Q: A lone glutamate sits among the hydrophobic side chains of a helical site on a Streptococcus DUF5082 domain-containing protein.

This is the target: MSASQNTINLQNEITAIDTKITALNNASSKIDGVKVKVKTTKDDMSSLHIAGQKYDEEYEDEQSGIKACKKKITSKKTSVKEVIDEQIGVLQTYRMIVSAELLASKAADKLREKYEKMKGGK

This is the starting minibinder: SPAIKKIKKLIKKIKEKFEELLDDPEATREILEMFEEILEIAENDKDIPPNTEGIEEVISLLKPFL

Predicted starting complex, target first:
């Protein structure tokens, strides 16, 4: 039993949709794993034994800037991830419709073969 | 969206009907009616991804077996 061209086309379309969903899931996972590492001029503070009110103020200012940068990055990650998840949902809905079309196309292939056997047999 | 939910239900029924063997003309008719309902929903709701040509082709492929 050979598949019709329509069945082959629908199988290929499902494969293409699955490839896109996989790529989007991978992108979403990579965004979740992104961490912010900030190297400061004070990353060995205990060995330097630095003291003084001026230096403490510079450290607190640097830490405050790091916190603000991390917050902006987290907000951007959330926005991008929401766009990706929405696209995945659209592709999943489309895939579901194409899957039903594929089942119908395969059934038509099987029925056509059965009908042609009956016409040719005697 | 309400249209997408209706389509999901129809597709689930279509898949279940295929499991009951499609060599029955009445099963074929029921499946065609469900695809026609999906087509009507998609044509009347701009929020549904376009797939009208694919559905119409399936209807054409199954109609001869009624």
């Amino acid at each position: 039993m050979s598949a019709s061209q329509n069945t082959i086309n629908l199988q290929n379309e499902i494969t293409a949709i699955d490839t896109k969903i996989t790529a989007l899931n991978n992108a979403s996972s990579k965004i979740d794993g992104v961490k912010v590492k900030v190297k400061t001029t004070k990353d060995d503070m205990s060995s330097l034994h630095i003291a003084g009110q001026k230096y403490d103020e510079e450290y607190e200012d640097e830490q405050s800037g790091i916190k603000a940068c991390k917050k902006k990055i987290t907000s951007k990650k959330t926005s991008v991830k929401e766009v990706i998840d929405e696209q995945i949902g659209v592709l999943q809905t489309y895939r579901m419709i194409v899957s039903a079309e594929l089942l119908a196309s395969k059934a038509a292939d099987k029925l056509r073969e059965k009908y042609e056997k009956m016409k040719g047999g005697k | 969206s309400p249209a997408i939910k209706k389509i999901k239900k129809l597709i689930k029924k279509i898949k279940e009907k295929f499991e009951e063997l499609l060599d029955d003309p009445e099963a074929t008719r029921e499946i065609l009616e469900m695809f026609e309902e999906i087509l009507e929903i998609a044509e009347n709701d701009k929020d549904i991804p376009p797939n009208t040509e694919g559905i119409e082709e399936v209807i054409s492929l199954l109609k001869p077996f009624l």

How do they meet?

A: Three binder helices and their loops lie against the target helix carrying that glutamate, E101. All structures and outcomes here are computed predictions, and none is an experimental measurement.

Q: What do F18W and F35H do to the binder?

A: They bring a predicted loss. F18 in helix 1 rests on target L103, A104 and A107, and F35 in helix 2 on A100, E101 and A104. The variant has no reliable placement. Extra bulk or polarity may suit this alanine-rich surface poorly.

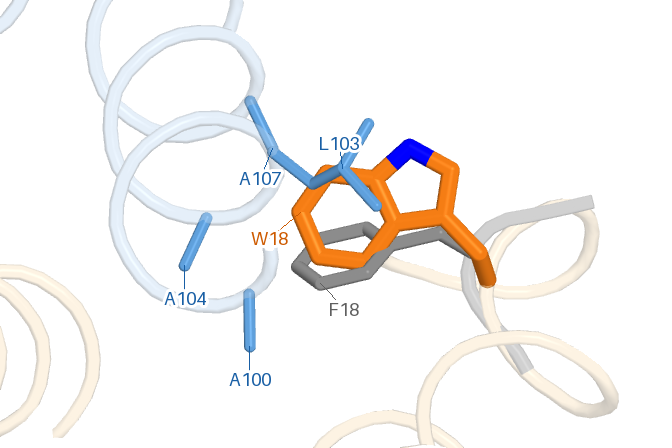
F18W is shown with the old side chain gray, the new one orange, and target A100, L103, A104 and A107 blue. The close-ups each come from a single predicted structure, whose polar contacts are dashed; the text goes by what most predictions agree on, which may be fewer bonds.

Q: What about K8F, D23L and L61Y?

A: That design underperforms in silico. Originally, K8 in helix 1 touches target M96, loop residue D23 pairs with target K114, and L61 in helix 3 meets target N6. Leucine cannot keep the salt bridge, but the new pose is too uncertain to assign blame.

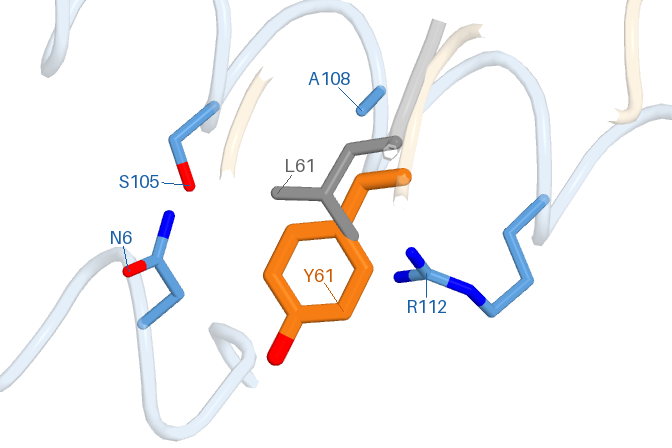
L61Y is shown with target N6, S105, A108 and R112.

Q: And F35I with G54K?

A: Predicted affinity is lower, with no dependable pose. Isoleucine removes the ring covering target A100, E101 and A104. G54 in helix 3 only grazes E101, and lysine might crowd that spot despite its complementary charge.

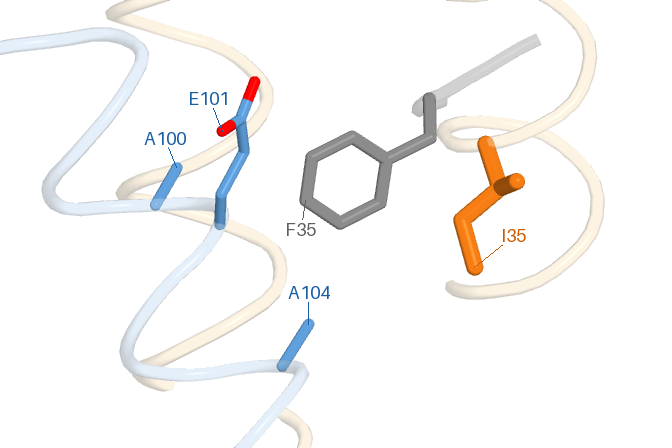
F35I is overlaid on the earlier pose beside target A100, E101 and A104.

Q: How do V58I and F65L fare?

A: The pair is inferior by the score. V58 in helix 3 contacts target E101 and A104, while F65 in the tail lies against L111 and R112. Both stay hydrophobic, so shape may matter, but their new contacts are unresolved.

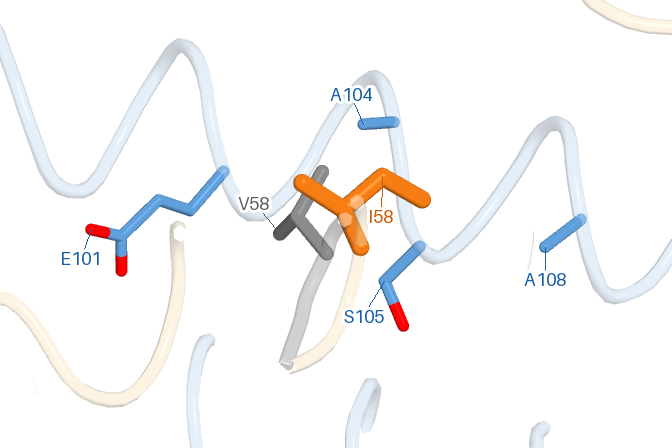
V58I is overlaid on the earlier pose beside target E101, A104, S105 and A108.

Q: What happens with I11L, I55F and F65I?

A: The design is predicted to bind worse and cannot be placed with confidence. It alters I11 in helix 1, which covers target M96, I97 and A100, and enlarges I55 in helix 3, which skims E101. It also removes the ring against target L111 and R112.

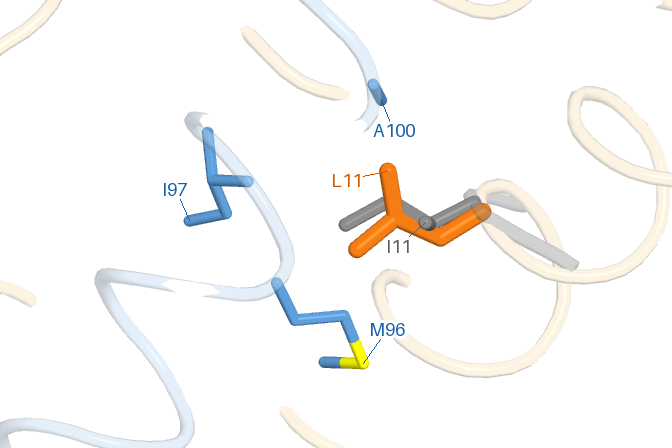
I11L is overlaid on the earlier pose beside target M96, I97 and A100.

Q: And N51S alone?

A: It is a predicted loss. Loop residue N51 lies against target Y94 and I97 and hydrogen-bonds to E101. Serine may be too short to do the same, though no trustworthy pose confirms that.

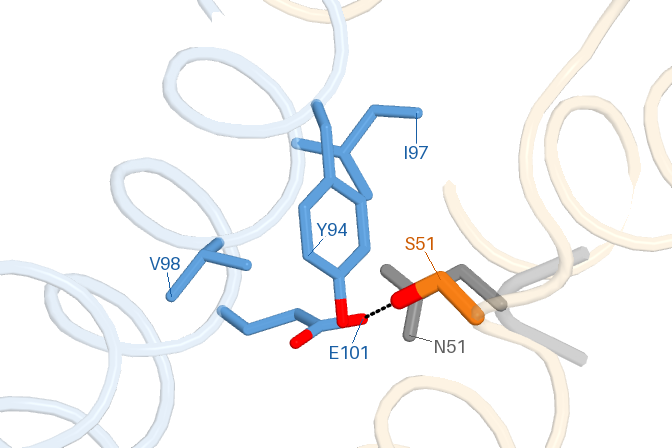
N51S is shown with target Y94, I97, V98 and E101.

Q: What about I7L with I11S?

A: They underperform in silico, leaving the pose uncertain. Both helix 1 isoleucines contact target I97, and a small polar serine probably covers that greasy patch poorly.

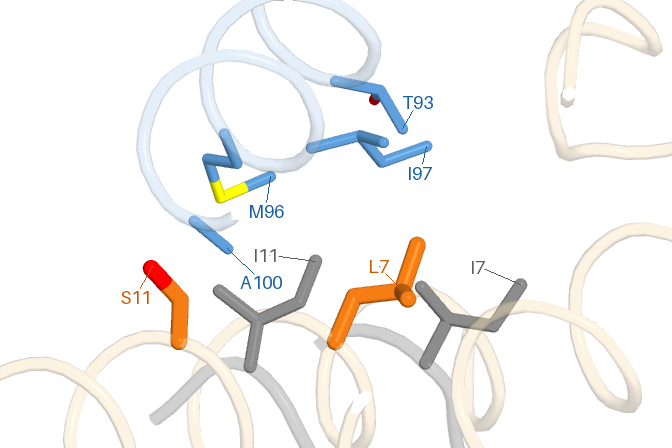
I7L and I11S are shown with target T93, M96, I97 and A100.

Q: And L22A, F35K and E57K?

A: Predicted affinity is lower. Loop residue L22 touches target A107 and L111, and E57 in helix 3 touches target N6. Replacing F35 with lysine could bury a charge against alanines, but without a clear pose that remains conjecture.

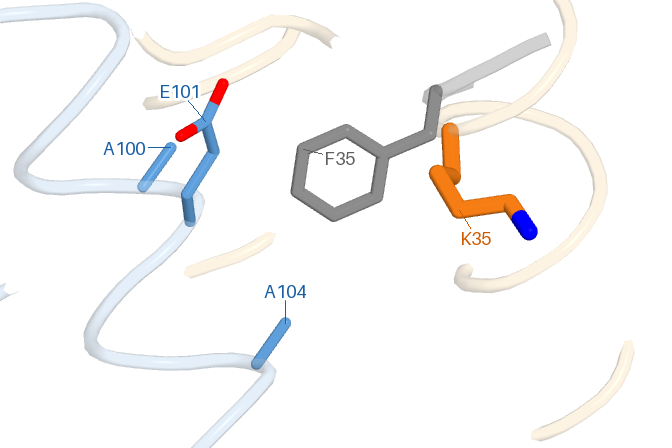
F35K is overlaid on the earlier pose beside target A100, E101 and A104.

Q: What does P49V do?

A: It gives a large predicted gain and becomes the working design. The loop proline has no lasting target contact, whereas valine settles against Y94 and I97, and binder P50 now reaches Y94 too. Covering this hydrophobic patch apparently outweighs losing the contacts of I11 with target A100 and L62 with target A108.

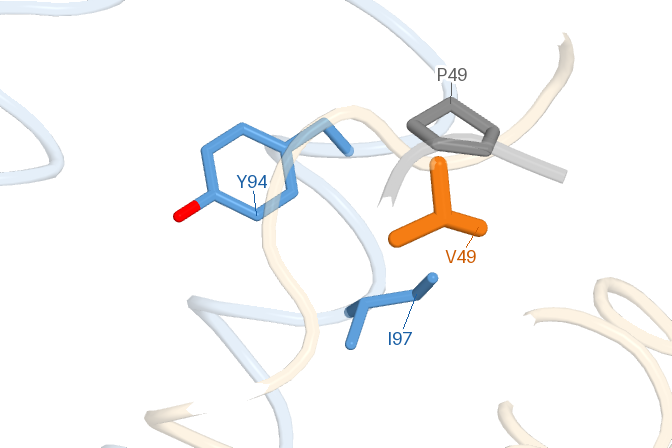
P49V is shown with target Y94 and I97.

Q: What if L22G and N51S are added?

A: The result outperforms the working design in silico and replaces it. L22 by now only brushes target A107 and L111, and glycine brushes L111 and K114. Position 51 gives up target Y94 for faint contact with I97 and E101.

The pose shifts, bringing I4 and I7 onto target M96 and I11 onto A100, while helix 1 leaves I97. Since N51S alone is a predicted loss in the starting design, its effect may depend on its neighbors, or L22G may compensate.

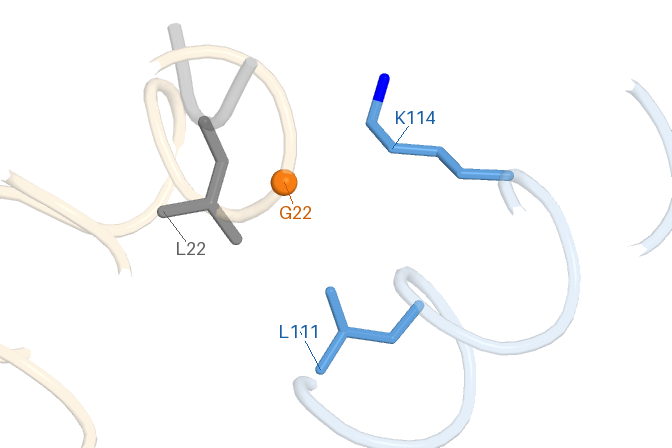
L22G is shown near target L111 and K114, with the old binder overlaid on the new pose.

Q: How about S51N, V58I and F65L?

A: That design is predicted to bind worse. N51 regains target Y94, I58 adds E101 and S105 to A104, and position 65 trades Y115 for A108. Helix 1 moves back toward target I97, and I14 loses target L103. The local additions may not repay that shift.

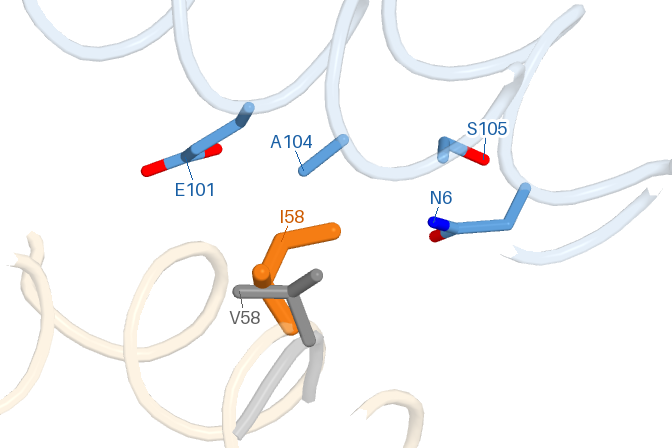
V58I is shown near target N6, E101, A104 and S105, with the old binder overlaid on the new pose.

Q: And D23Q alone?

A: It is inferior by the score. Neutral glutamine loses the salt bridge to target K114 and finds no stable partner, and helix 1 slips back in the same way. The charge pair probably helps hold the binder in position.

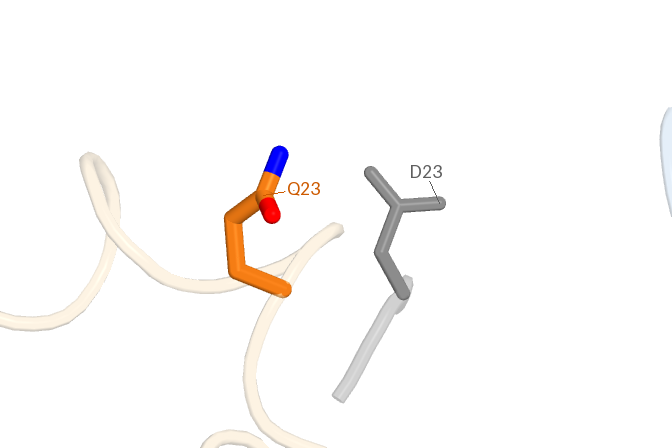
D23Q is shown with the old binder overlaid on the new pose and no target residue close enough to draw.

Q: What about I4M, D23N and L61G?

A: Predicted affinity is far lower. Position 4 in helix 1 keeps target T93 but loses M96, N23 lacks the salt bridge, and position 61 only skims target A108 either way. The pose shifts, separating I14 from target L103 and F18 from K106. Glycine may also loosen helix 3, but these effects cannot be separated.

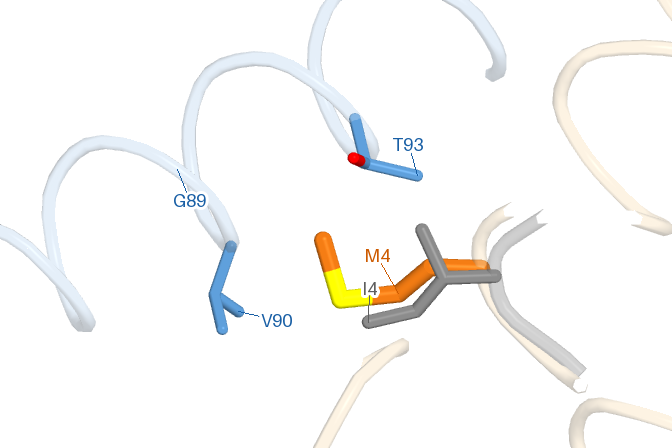
I4M is shown near target G89, V90 and T93, with the old binder overlaid on the new pose.

Q: How do I11M, P50G and G54S fare?

A: They are superior by the score and join the working design. M11 reaches beyond target A100 to S99 and L103. G50 grazes target Y94, where proline no longer holds a contact. S54 replaces a faint touch with hydrogen bonds to target N6 and E101, and positions 53 to 55 all gain backbone hydrogen bonds to E101.

The glutamate plausibly caps the start of helix 3, where free amide groups welcome a negative charge, though no single substitution can take the credit.

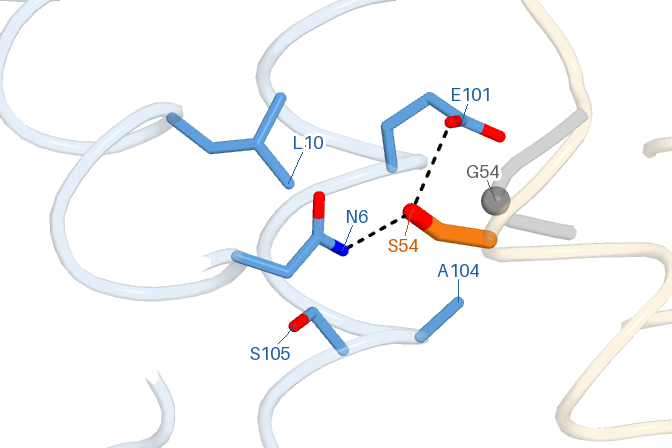
G54S is shown with target N6, L10, E101, A104 and S105.

Q: And K8A with P25E?

A: Predicted binding is about level, so the working design stays. Alanine still touches target M96, suggesting that lysine's charge is dispensable there. Position 25 in helix 2 has no lasting target contact in either form.

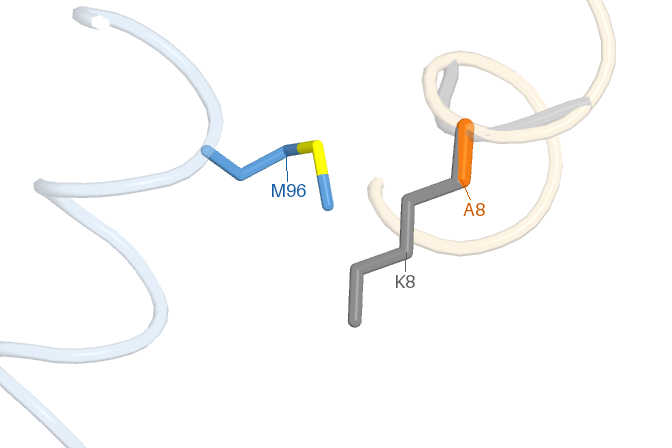
K8A is shown with target M96.

Q: What do I55Y, L61R and L62I do?

A: They cause a large predicted loss. In helix 3, I55 fits against target A100, E101 and A104, L61 against A108 and R112, and L62 against L111. Tyrosine might crowd the glutamate and arginine might repel R112, but the variant has no credible pose to check.

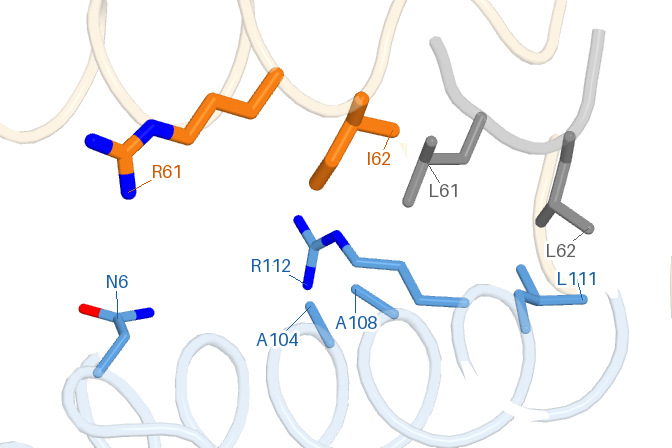
L61R and L62I are overlaid on the earlier pose beside target N6, A104, A108, L111 and R112.

Q: Which design comes out best overall?

A: The one carrying I11M, L22G, P49V, P50G, N51S and G54S, which has a confidently modelled interface and is predicted to bind far better than the start.

Its sequence is: SPAIKKIKKLMKKIKEKFEELGDDPEATREILEMFEEILEIAENDKDIVGSTESIEEVISLLKPFL

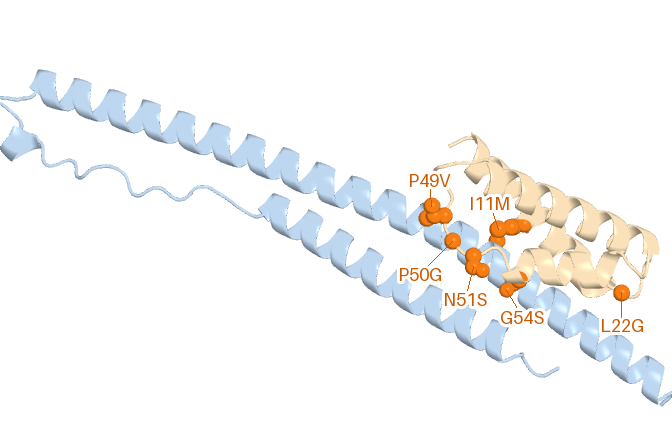
The final complex shows the target in pale blue and the binder in pale orange, with side chains that differ from the start as orange spheres.

Q: So what does this target want from a binder?

A: The predictions favor a long hydrophobic face with polar anchors. Binder I4 and I7 cover target M96, while M11, I14, F18 and F35 surround target L103. Aliphatic side chains at 55, 58, 61 and 62 follow the target helix from A100 to R112. For anchors, they favor aspartate at 23 opposite target K114, and a helix start with serine at 54 facing target E101.

Valine at 49 gives the clearest single predicted gain, although in the final pose it is binder I48 that contacts target I97. The predictions disfavor neutralizing D23. Less certainly, because those substitutions come in groups, they disfavor replacing the phenylalanines or putting an aromatic ring at 55.